Biochemist: The target is a DUF4258 domain-containing protein: MTSDKILEQVREAAAKRLLFLPHTIGQMSRGDRMMTTTEIETVVMTGELIESYPEDVRGQSCLILGFGENSRPIHVVCAPKDEYLAIITAYLPDPSKWSSNFRRRR

The starting binder is a nanobody: EVQLVESGGGVVQPGGSLRLSCAASGFTISNYPMYWYRQAAGIERELIASIYLGDGTYYVDSVKGRFTISRDNSENTMYLQMNSLRAEDTGLYYCAKIKLSLNDGILDRRSSLYWGQGTLVTVSS

A model of the two together, with the target as the first chain:
Amino acid sequence: MTSDKILEQVREAAAKRLLFLPHTIGQMSRGDRMMTTTEIETVVMTGELIESYPEDVRGQSCLILGFGENSRPIHVVCAPKDEYLAIITAYLPDPSKWSSNFRRRR
Amino acid sequence: EVQLVESGGGVVQPGGSLRLSCAASGFTISNYPMYWYRQAAGIERELIASIYLGDGTYYVDSVKGRFTISRDNSENTMYLQMNSLRAEDTGLYYCAKIKLSLNDGILDRRSSLYWGQGTLVTVSS
């Protein structure tokens, strides 16, 4: 699957339904993060594909960079399915592990 | 209380243009994703355009390039500019606002939306 096709699949799946996995809900709710479902939807619908994981054990998945409230950077790992987008994890990218624009691993 | 009131529908010839409005009350429109749906006779409502935080947009292929979603935060109103209208665009147009609730980790757009009453667009010669 080419990277162009996975982003189209992400957008099509997200337009139907989002499924937030239990781990993701826990990560979003941490007091030092407090990420909202609105921010996650914004990222997957309007963000930039920065990595693809075609051999993920849950099927193909990808990493999307977008920006939430107050323009804070957000990384979302997700997997498009026929009828929903699985939100596998979400986090604020660590600047010690990511470039200043959050697109490349250090 | 969340209220959404659509307006601007009417009868227009193929190739023509219309601008739909969605006046919102009970919330600040810029803080939430907002959507336009349409419903042709005998068919379920379908998403056609959405606008997100920071005003990023999404369009389905059938309207991309012809329709533009936007919002005016000072008027608390969302718009759909529809150009190059076709007979297949005939239908009832709804604006919608996201509810912020999950059901077993699921955000289902159809059950997770507040809806307006709809405004009718008829494209006929």
């Amino acid at each position: 699957m080419t990277s162009d096709k996975i982003l189209e699949q992400v957008r099509e799946a997200a337009a139907k339904r989002l499924l937030f996995l239990p781990h993701t809900i826990g990560q979003m709710s941490r007091g030092d993060r407090m990420m909202t479902t609105t921010e996650i939807e914004t990222v997957v619908m309007t963000g930039e594909l920065i990595e693809s994981y075609p051999e993920d054990v849950r099927g193909q998945s990808c990493l999307i960079l977008g920006f939430g409230e107050n323009s804070r950077p957000i990384h979302v790992v997700c997997a498009p399915k026929d009828e929903y987008l699985a939100i596998i994890t979400a986090y604020l990218p660590d600047p010690s592990k990511w470039s200043s624009n959050f697109r490349r691993r250090r | 209380e969340v209220q959404l009131v659509e307006s601007g529908g009417g009868v227009v010839q193929p190739g023509g243009s219309l601008r739909l409005s969605c006046a919102a009350s009970g919330f600040t429109i810029s803080n939430y994703p907002m959507y336009w749906y349409r419903q042709a006779a005998g068919i379920e409502r379908e998403l056609i355009a959405s606008i997100y935080l920071g005003d990023g947009t999404y369009y389905v292929d059938s309207v991309k390039g012809r329709f533009t979603i936007s919002r005016d935060n000072s008027e608390n109103t969302m718009y759909l500019q529809m150009n190059s209208l076709r007979a297949e665009d005939t239908g009832l147009y709804y604006c919608a606002k996201i509810k912020l609730s999950l059901n077993d980790g699921i955000l289902d757009r159809r059950s997770s939306l507040y809806w307006g009453q709809g405004t009718l667009v008829t494209v006929s010669s």

How does it sit on the target?

Structural biologist: All structures and binding effects here are computed, and none is measured. Numbering is sequential along each chain, with no antibody scheme applied.

CDR1 and CDR2 lie against the target's helices. Binder P33 rests on target T38, and Y35 hydrogen-bonds to target E41. Binder Y52 covers target E41, T42, M45 and T46, L53 meets target T38, E39 and T42, and Y58 lies against target R11 and M45. Framework L47 touches target A15.

CDR3 follows a target strand, with G105 and L107 making backbone hydrogen bonds to target F20 and L18. Binder L102 contacts target F20 and T37, while I106 leans on target R17. Salt bridges join binder D108 to target R17 and binder R109 to target E41.

Biochemist: What happens when the nanobody takes the substitutions G56R and L100Q?

Structural biologist: This variant is predicted to boost binding and becomes the working design. In CDR2, G56 only grazes target T46, whereas arginine has a side chain to lay against it. In CDR3, L100 brushes target T37 and T38, and glutamine brushes just T38. Binder R109 trades a hydrogen bond to the target backbone at A15 for one at K16, and L53 loses target T42. Fuller packing or a polar group beside threonine could help, but neither is isolated.

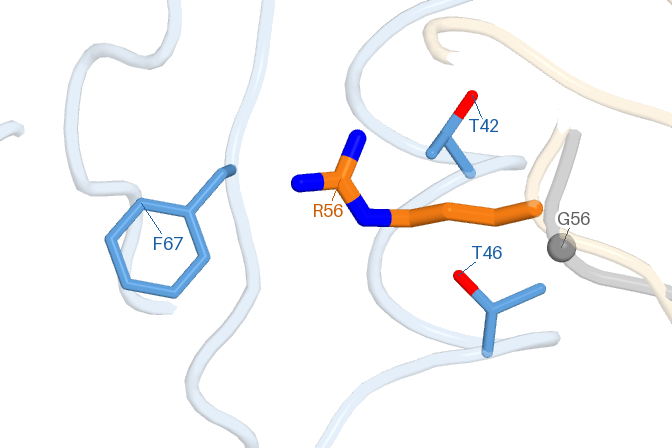
G56R near target T42, T46 and F67, with the old side chain gray, the new one orange and target residues blue. Throughout, dashed lines are the polar contacts of just the one model drawn; a bond that most other predictions lack is treated as absent in the text.

Biochemist: Building on that, what about Y58S, D108E and R109E?

Structural biologist: Together they are computed to be highly unfavorable. No reliable pose emerges, so the new contacts are unknown. Serine removes the ring lying on target R11 and M45, and D108E lengthens the acid paired with target R17. R109E puts a negative charge where arginine pairs with target E41, plausibly turning attraction into repulsion.

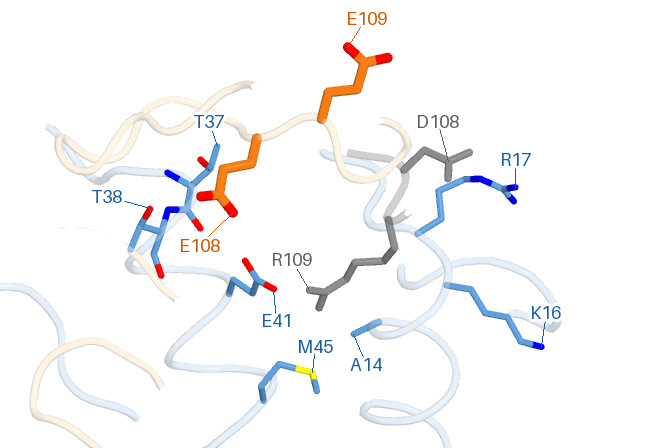
R109E and D108E laid onto the earlier pose, near target K16, R17 and E41.

Biochemist: How do Y52H, L53V and D108W fare?

Structural biologist: The variant is expected to be a much weaker binder, and its placement is uncertain. Histidine and valine may cover less of the target helix from T38 to T46 than tyrosine and leucine do. Tryptophan replaces the charged partner of target R17 with a bulky neutral ring.

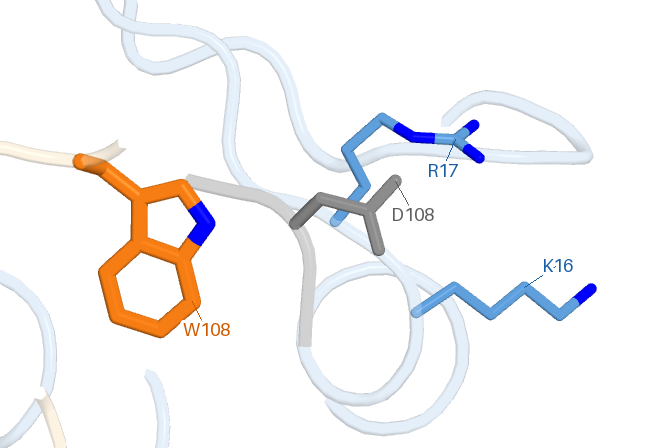
D108W laid onto the earlier pose, beside target K16 and R17.

Biochemist: And Y52M, Y58W and Q100H?

Structural biologist: They are predicted to diminish binding sharply, leaving no dependable structure. Both original tyrosines touch target M45, and a flexible methionine and a larger tryptophan may fit around it poorly. Binder Q100 only skims target T38, so its contacts say little about histidine's effect.

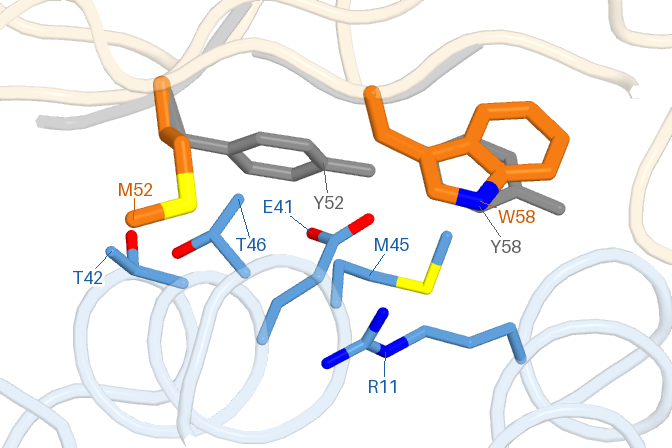
Y52M and Y58W on the earlier pose, near target R11, E41 and M45.

Biochemist: What do Y52F, Y58T and G105P do?

Structural biologist: This set is computed to be strongly unfavorable, with no clear binding mode. Phenylalanine keeps the ring at 52 but drops its hydroxyl, and threonine has less reach toward target R11 and M45. Proline restricts the backbone and lacks an amide hydrogen, which could disrupt the pairing of G105 with target F20.

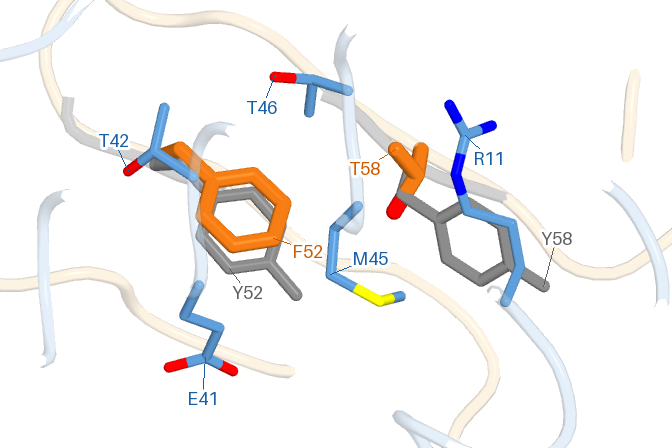
Y52F and Y58T on the earlier pose, near target R11, T42 and M45.

Biochemist: Suppose the substitutions are L53T, G105Y and R110Y.

Structural biologist: A far weaker binder is expected, and its contacts are unreliable. R110Y removes a positive charge near target R17, but any benefit is apparently outweighed. Threonine offers less nonpolar surface to target T38 and E39, and the loop may need glycine's flexibility to pair with target F20.

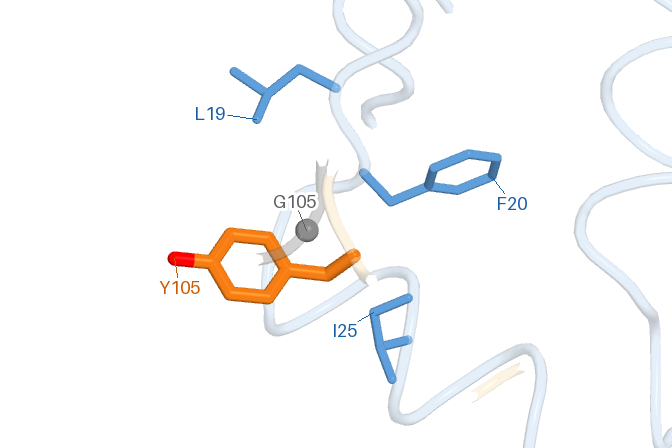
G105Y with target L19, F20 and I25.

Biochemist: What about N31S with D108E?

Structural biologist: The pair is predicted to diminish binding greatly, and the complex is poorly defined. N31 in CDR1 has no lasting target contact, while D108 pairs with target R17. Glutamate keeps the charge, so its extra length might matter, but an indirect effect of N31S is also possible.

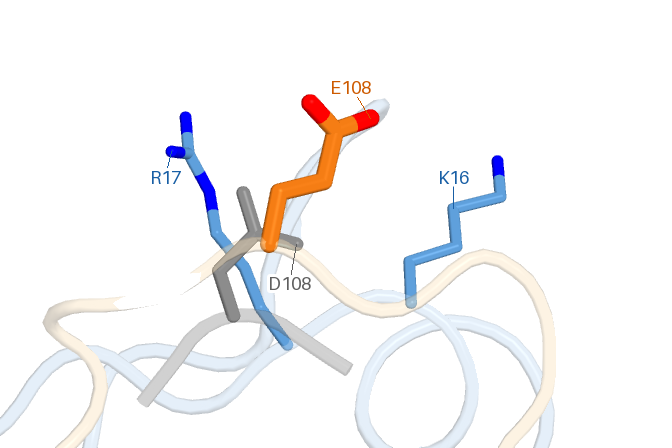
D108E beside target K16 and R17.

Biochemist: And L53F with Y58P?

Structural biologist: These are computed to be very unfavorable, without a trustworthy pose. Phenylalanine may crowd target T38 and E39 where leucine fits. Proline removes the aromatic surface facing target R11 and M45 and could distort the CDR2 backbone.

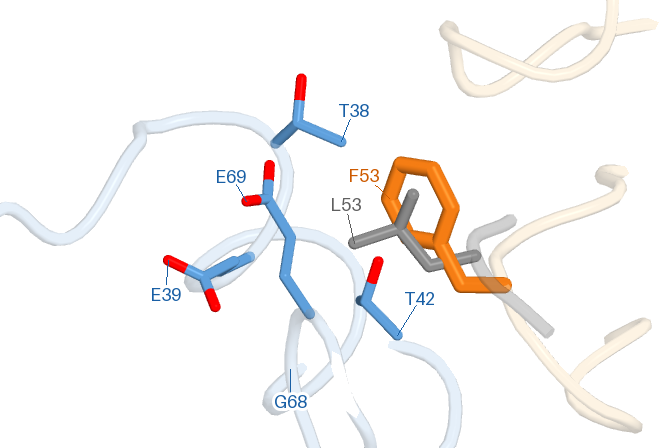
L53F on the earlier pose, near target T38, E39 and T42.

Biochemist: What comes of K99S, R110L and S111N?

Structural biologist: This variant is expected to be a stronger binder, and all three substitutions join the working design. Binder R110 sits near the like-charged target R17, whereas leucine settles against target K16, whose long side chain offers nonpolar surface. Positions 99 and 111 have no steady contact before or after. Binder L102 gains target I25 and L107 gains target F20 and T37, although R109 loses its hydrogen bond to target A14. Exchanging repulsion for packing is a plausible explanation, but the other substitutions may help shape CDR3.

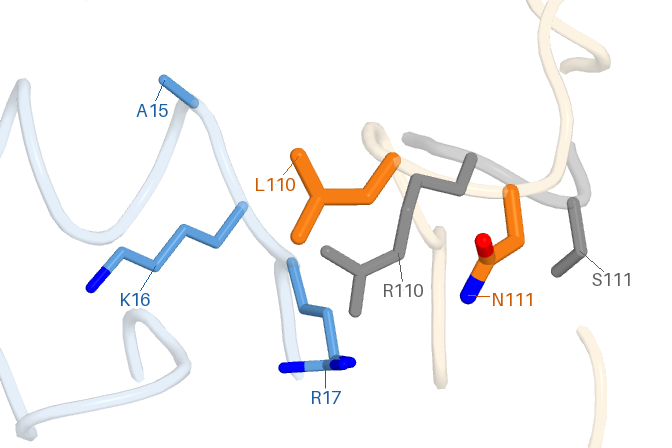
R110L and S111N near target A15, K16 and R17.

Biochemist: From there, how do S30G, I98Y and I106V compare?

Structural biologist: They are predicted to diminish binding and are not kept. Position 30 still has no steady contact, while tyrosine at 98 newly grazes target E41. Valine rests on target R17, where I106 only skims target R17, L18 and L19. Binder R109 regains its bond to target A14, but L102 loses target I25 and L107 loses target F20 and T37. That lost packing may be the cost.

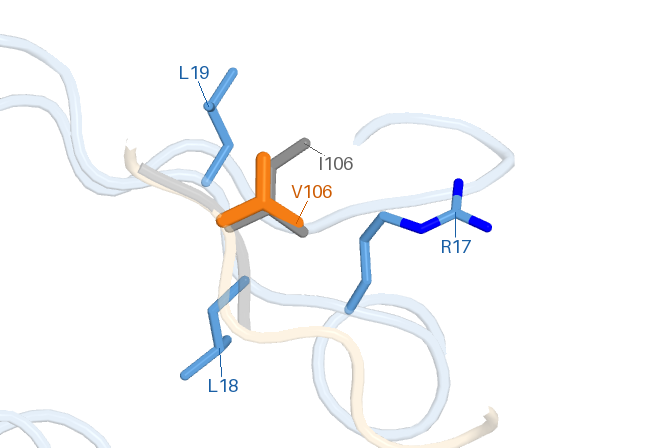
I106V beside target R17, L18 and L19.

Biochemist: What about L102F, R109K and L110S?

Structural biologist: The combination is computed to be markedly unfavorable and cannot be placed with confidence. Phenylalanine may be too bulky for leucine's spot among target F20, I25 and T37. Lysine keeps the charge facing target E41 but lacks arginine's forked hydrogen-bonding group, and serine offers little surface to target K16.

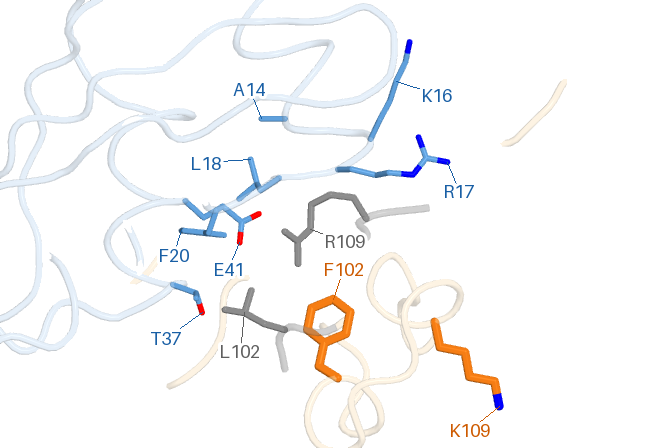
L102F and R109K on the earlier pose, near target F20, T37 and E41.

Biochemist: And Y35N, Y58P and R109L?

Structural biologist: These are predicted to diminish binding severely, with no settled pose. Two partners of target E41 change together: asparagine may fall short of tyrosine's hydrogen bond, and leucine cannot form a salt bridge. Proline again takes the ring away from target R11 and M45.

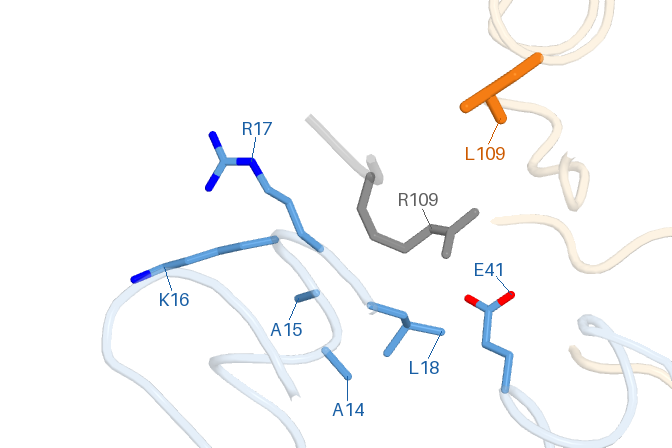
R109L on the earlier pose, near target A15, K16 and E41.

Biochemist: How does a variant with Q100L, I106V and L107I do?

Structural biologist: It is expected to be a much weaker binder. In the working design, Q100 now hydrogen-bonds to target T37 and T38, which leucine merely brushes. V106 lies more fully against target R17. Isoleucine at 107 keeps the backbone bond to target L18 and the contacts with target F20 and T37, and adds packing on L18.

Elsewhere, R109 regains its bond to target A14, but packing is lost between binder L102, D108 and L110 and target I25, R17 and K16, respectively. The missing glutamine bonds and a shifted loop could both contribute.

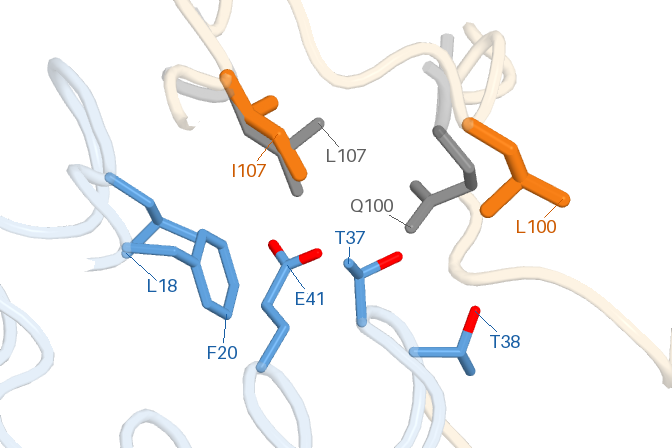
L107I and Q100L with target L18, F20, T37 and T38.

Biochemist: What happens with Y52R, I106L and R109L?

Structural biologist: They are computed to be deeply unfavorable, and the new interface is unresolved. A flexible, charged arginine replaces the ring spread over target E41, T42, M45 and T46, while R109L removes the salt bridge to target E41. Binder I106 touches the target strand so lightly that leucine's role there is unclear.

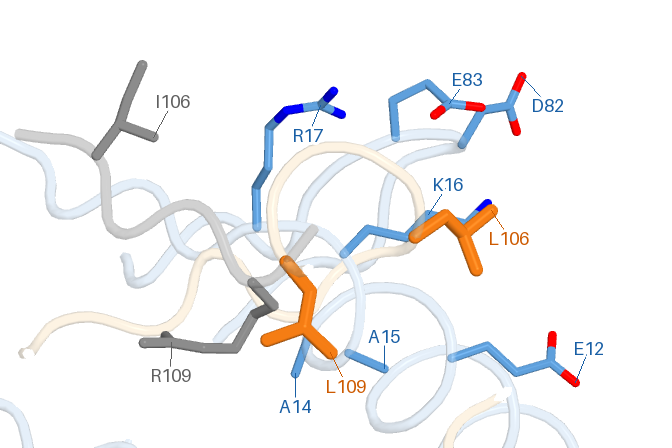
R109L and I106L on the earlier pose, near target A15, K16 and R17.

Biochemist: And L53D, R56S and L110K?

Structural biologist: A far weaker binder is expected, with no convincing pose. Aspartate brings negative charge to the position facing target E39, and lysine brings positive charge toward target K16 and R17, so both may exchange packing for repulsion. Serine also shortens the side chain that reaches target T46.

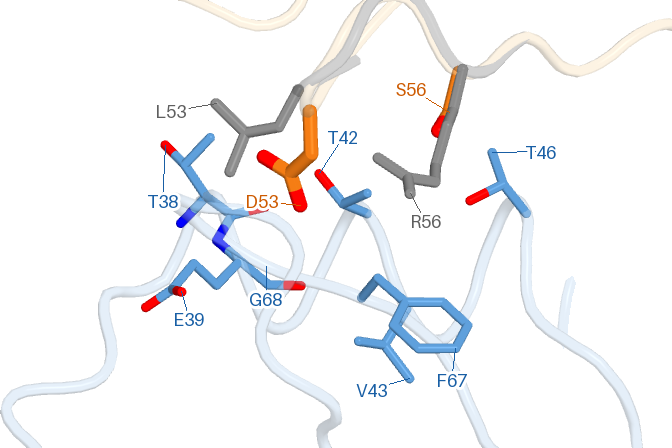
L53D and R56S on the earlier pose, near target E39, T42 and T46.

Biochemist: What do Y35M, L53V and L107Q give?

Structural biologist: They are predicted to diminish binding substantially, leaving the docking uncertain. Methionine lacks the hydroxyl for target E41, and valine has less reach across target T38, E39, T42 and G68. Glutamine could keep the backbone bond to target L18, but its polar end probably suits target F20 less well than leucine does.

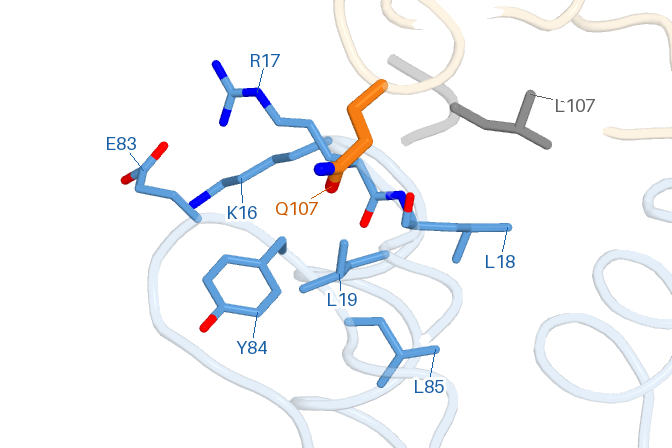
L107Q on the earlier pose, near target R17, L18 and L19.

Biochemist: How about Y52N, R56N and Q100Y?

Structural biologist: This variant is computed to be highly unfavorable, and its orientation is unclear. The asparagines offer less surface than the tyrosine and arginine that meet at target T46. Tyrosine at 100 may be too large to reproduce glutamine's hydrogen bonds to target T37 and T38.

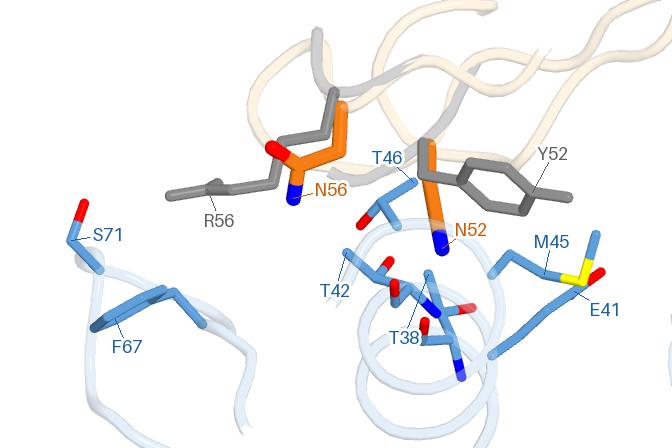
Y52N and R56N on the earlier pose, near target T42, M45 and T46.

Biochemist: And P33K, L53Y and L110D?

Structural biologist: The result is expected to be a much weaker binder, again without a reliable complex. Binder P33 and L53 both rest on target T38, where larger replacements could crowd. Aspartate might attract target K16, but it gives up leucine's nonpolar contact there.

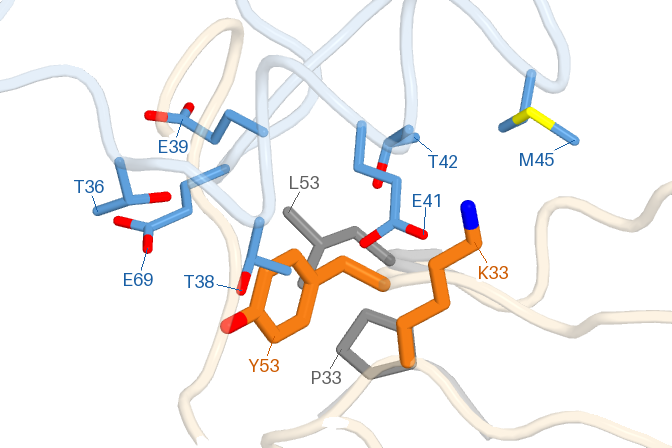
L53Y and P33K on the earlier pose, near target T38, E39 and T42.

Biochemist: What about I98Y, I106V and L113A?

Structural biologist: These are predicted to boost binding and are carried forward. Positions 98 and 113 have no steady target contact before or after. Valine turns isoleucine's glancing touch into packing on target R17, while binder D108 loses both its packing and its salt bridge there.

I98Y and I106V also appear in the unfavorable variant with S30G, so the difference lies in adding L113A, keeping S30, or both. The contacts don't explain it, though an effect on loop shape is possible.

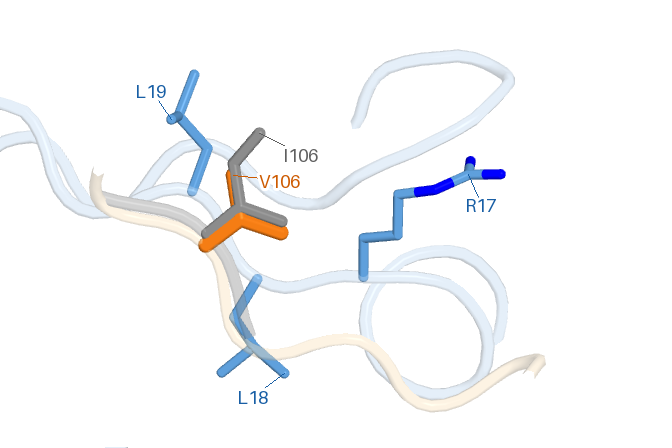
I106V with target R17, L18 and L19.

Biochemist: Which design comes out best overall?

Structural biologist: The one combining G56R, I98Y, K99S, L100Q, I106V, R110L, S111N and L113A. It is expected to be a much stronger binder than the start, and its interface is modelled with confidence.

Its sequence is: EVQLVESGGGVVQPGGSLRLSCAASGFTISNYPMYWYRQAAGIERELIASIYLGDRTYYVDSVKGRFTISRDNSENTMYLQMNSLRAEDTGLYYCAKYSQSLNDGVLDRLNSAYWGQGTLVTVSS

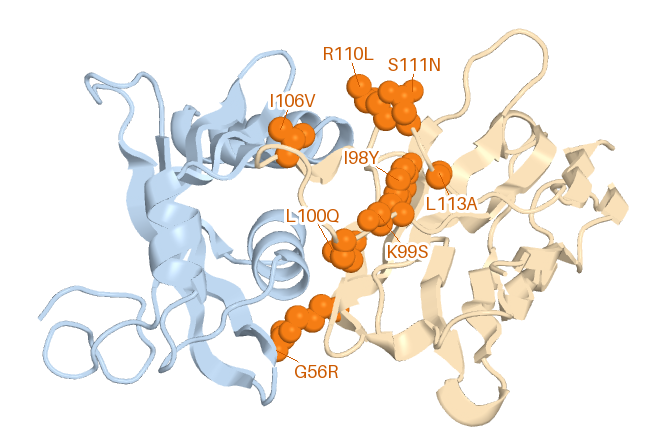
The whole final complex, with the target pale blue, the binder pale orange and side chains that differ from the start as orange spheres.

Biochemist: So what does this target want from a binder?

Structural biologist: The predictions favor close packing on the helices around a polar center. Binder Y52 and Y58 supply rings around target M45, P33 and L53 give modest nonpolar surfaces to target T38, and the long R56 reaches target T46 and F67. Target E41 takes a salt bridge from binder R109 and hydrogen bonds from Y35 and Q100, with that glutamine also bonding to target T37 and T38.

Along the strand and just before it, they favor backbone pairing of binder G105, L107, R109 and L110 with target F20, L18 and K16. Leucines at 102 and 107 cover target F20 and T37, while uncharged V106 and L110 lie against target R17 and K16. The salt bridge from binder D108 appears dispensable, although every variant replacing that aspartate fares badly.

The predictions argue against placing like charges near target R17, E39 or E41, shrinking the CDR2 tyrosines, replacing G105 or R109, and adding bulk at 53 or 102. Because the substitutions all come in groups, these preferences for single positions remain inferences.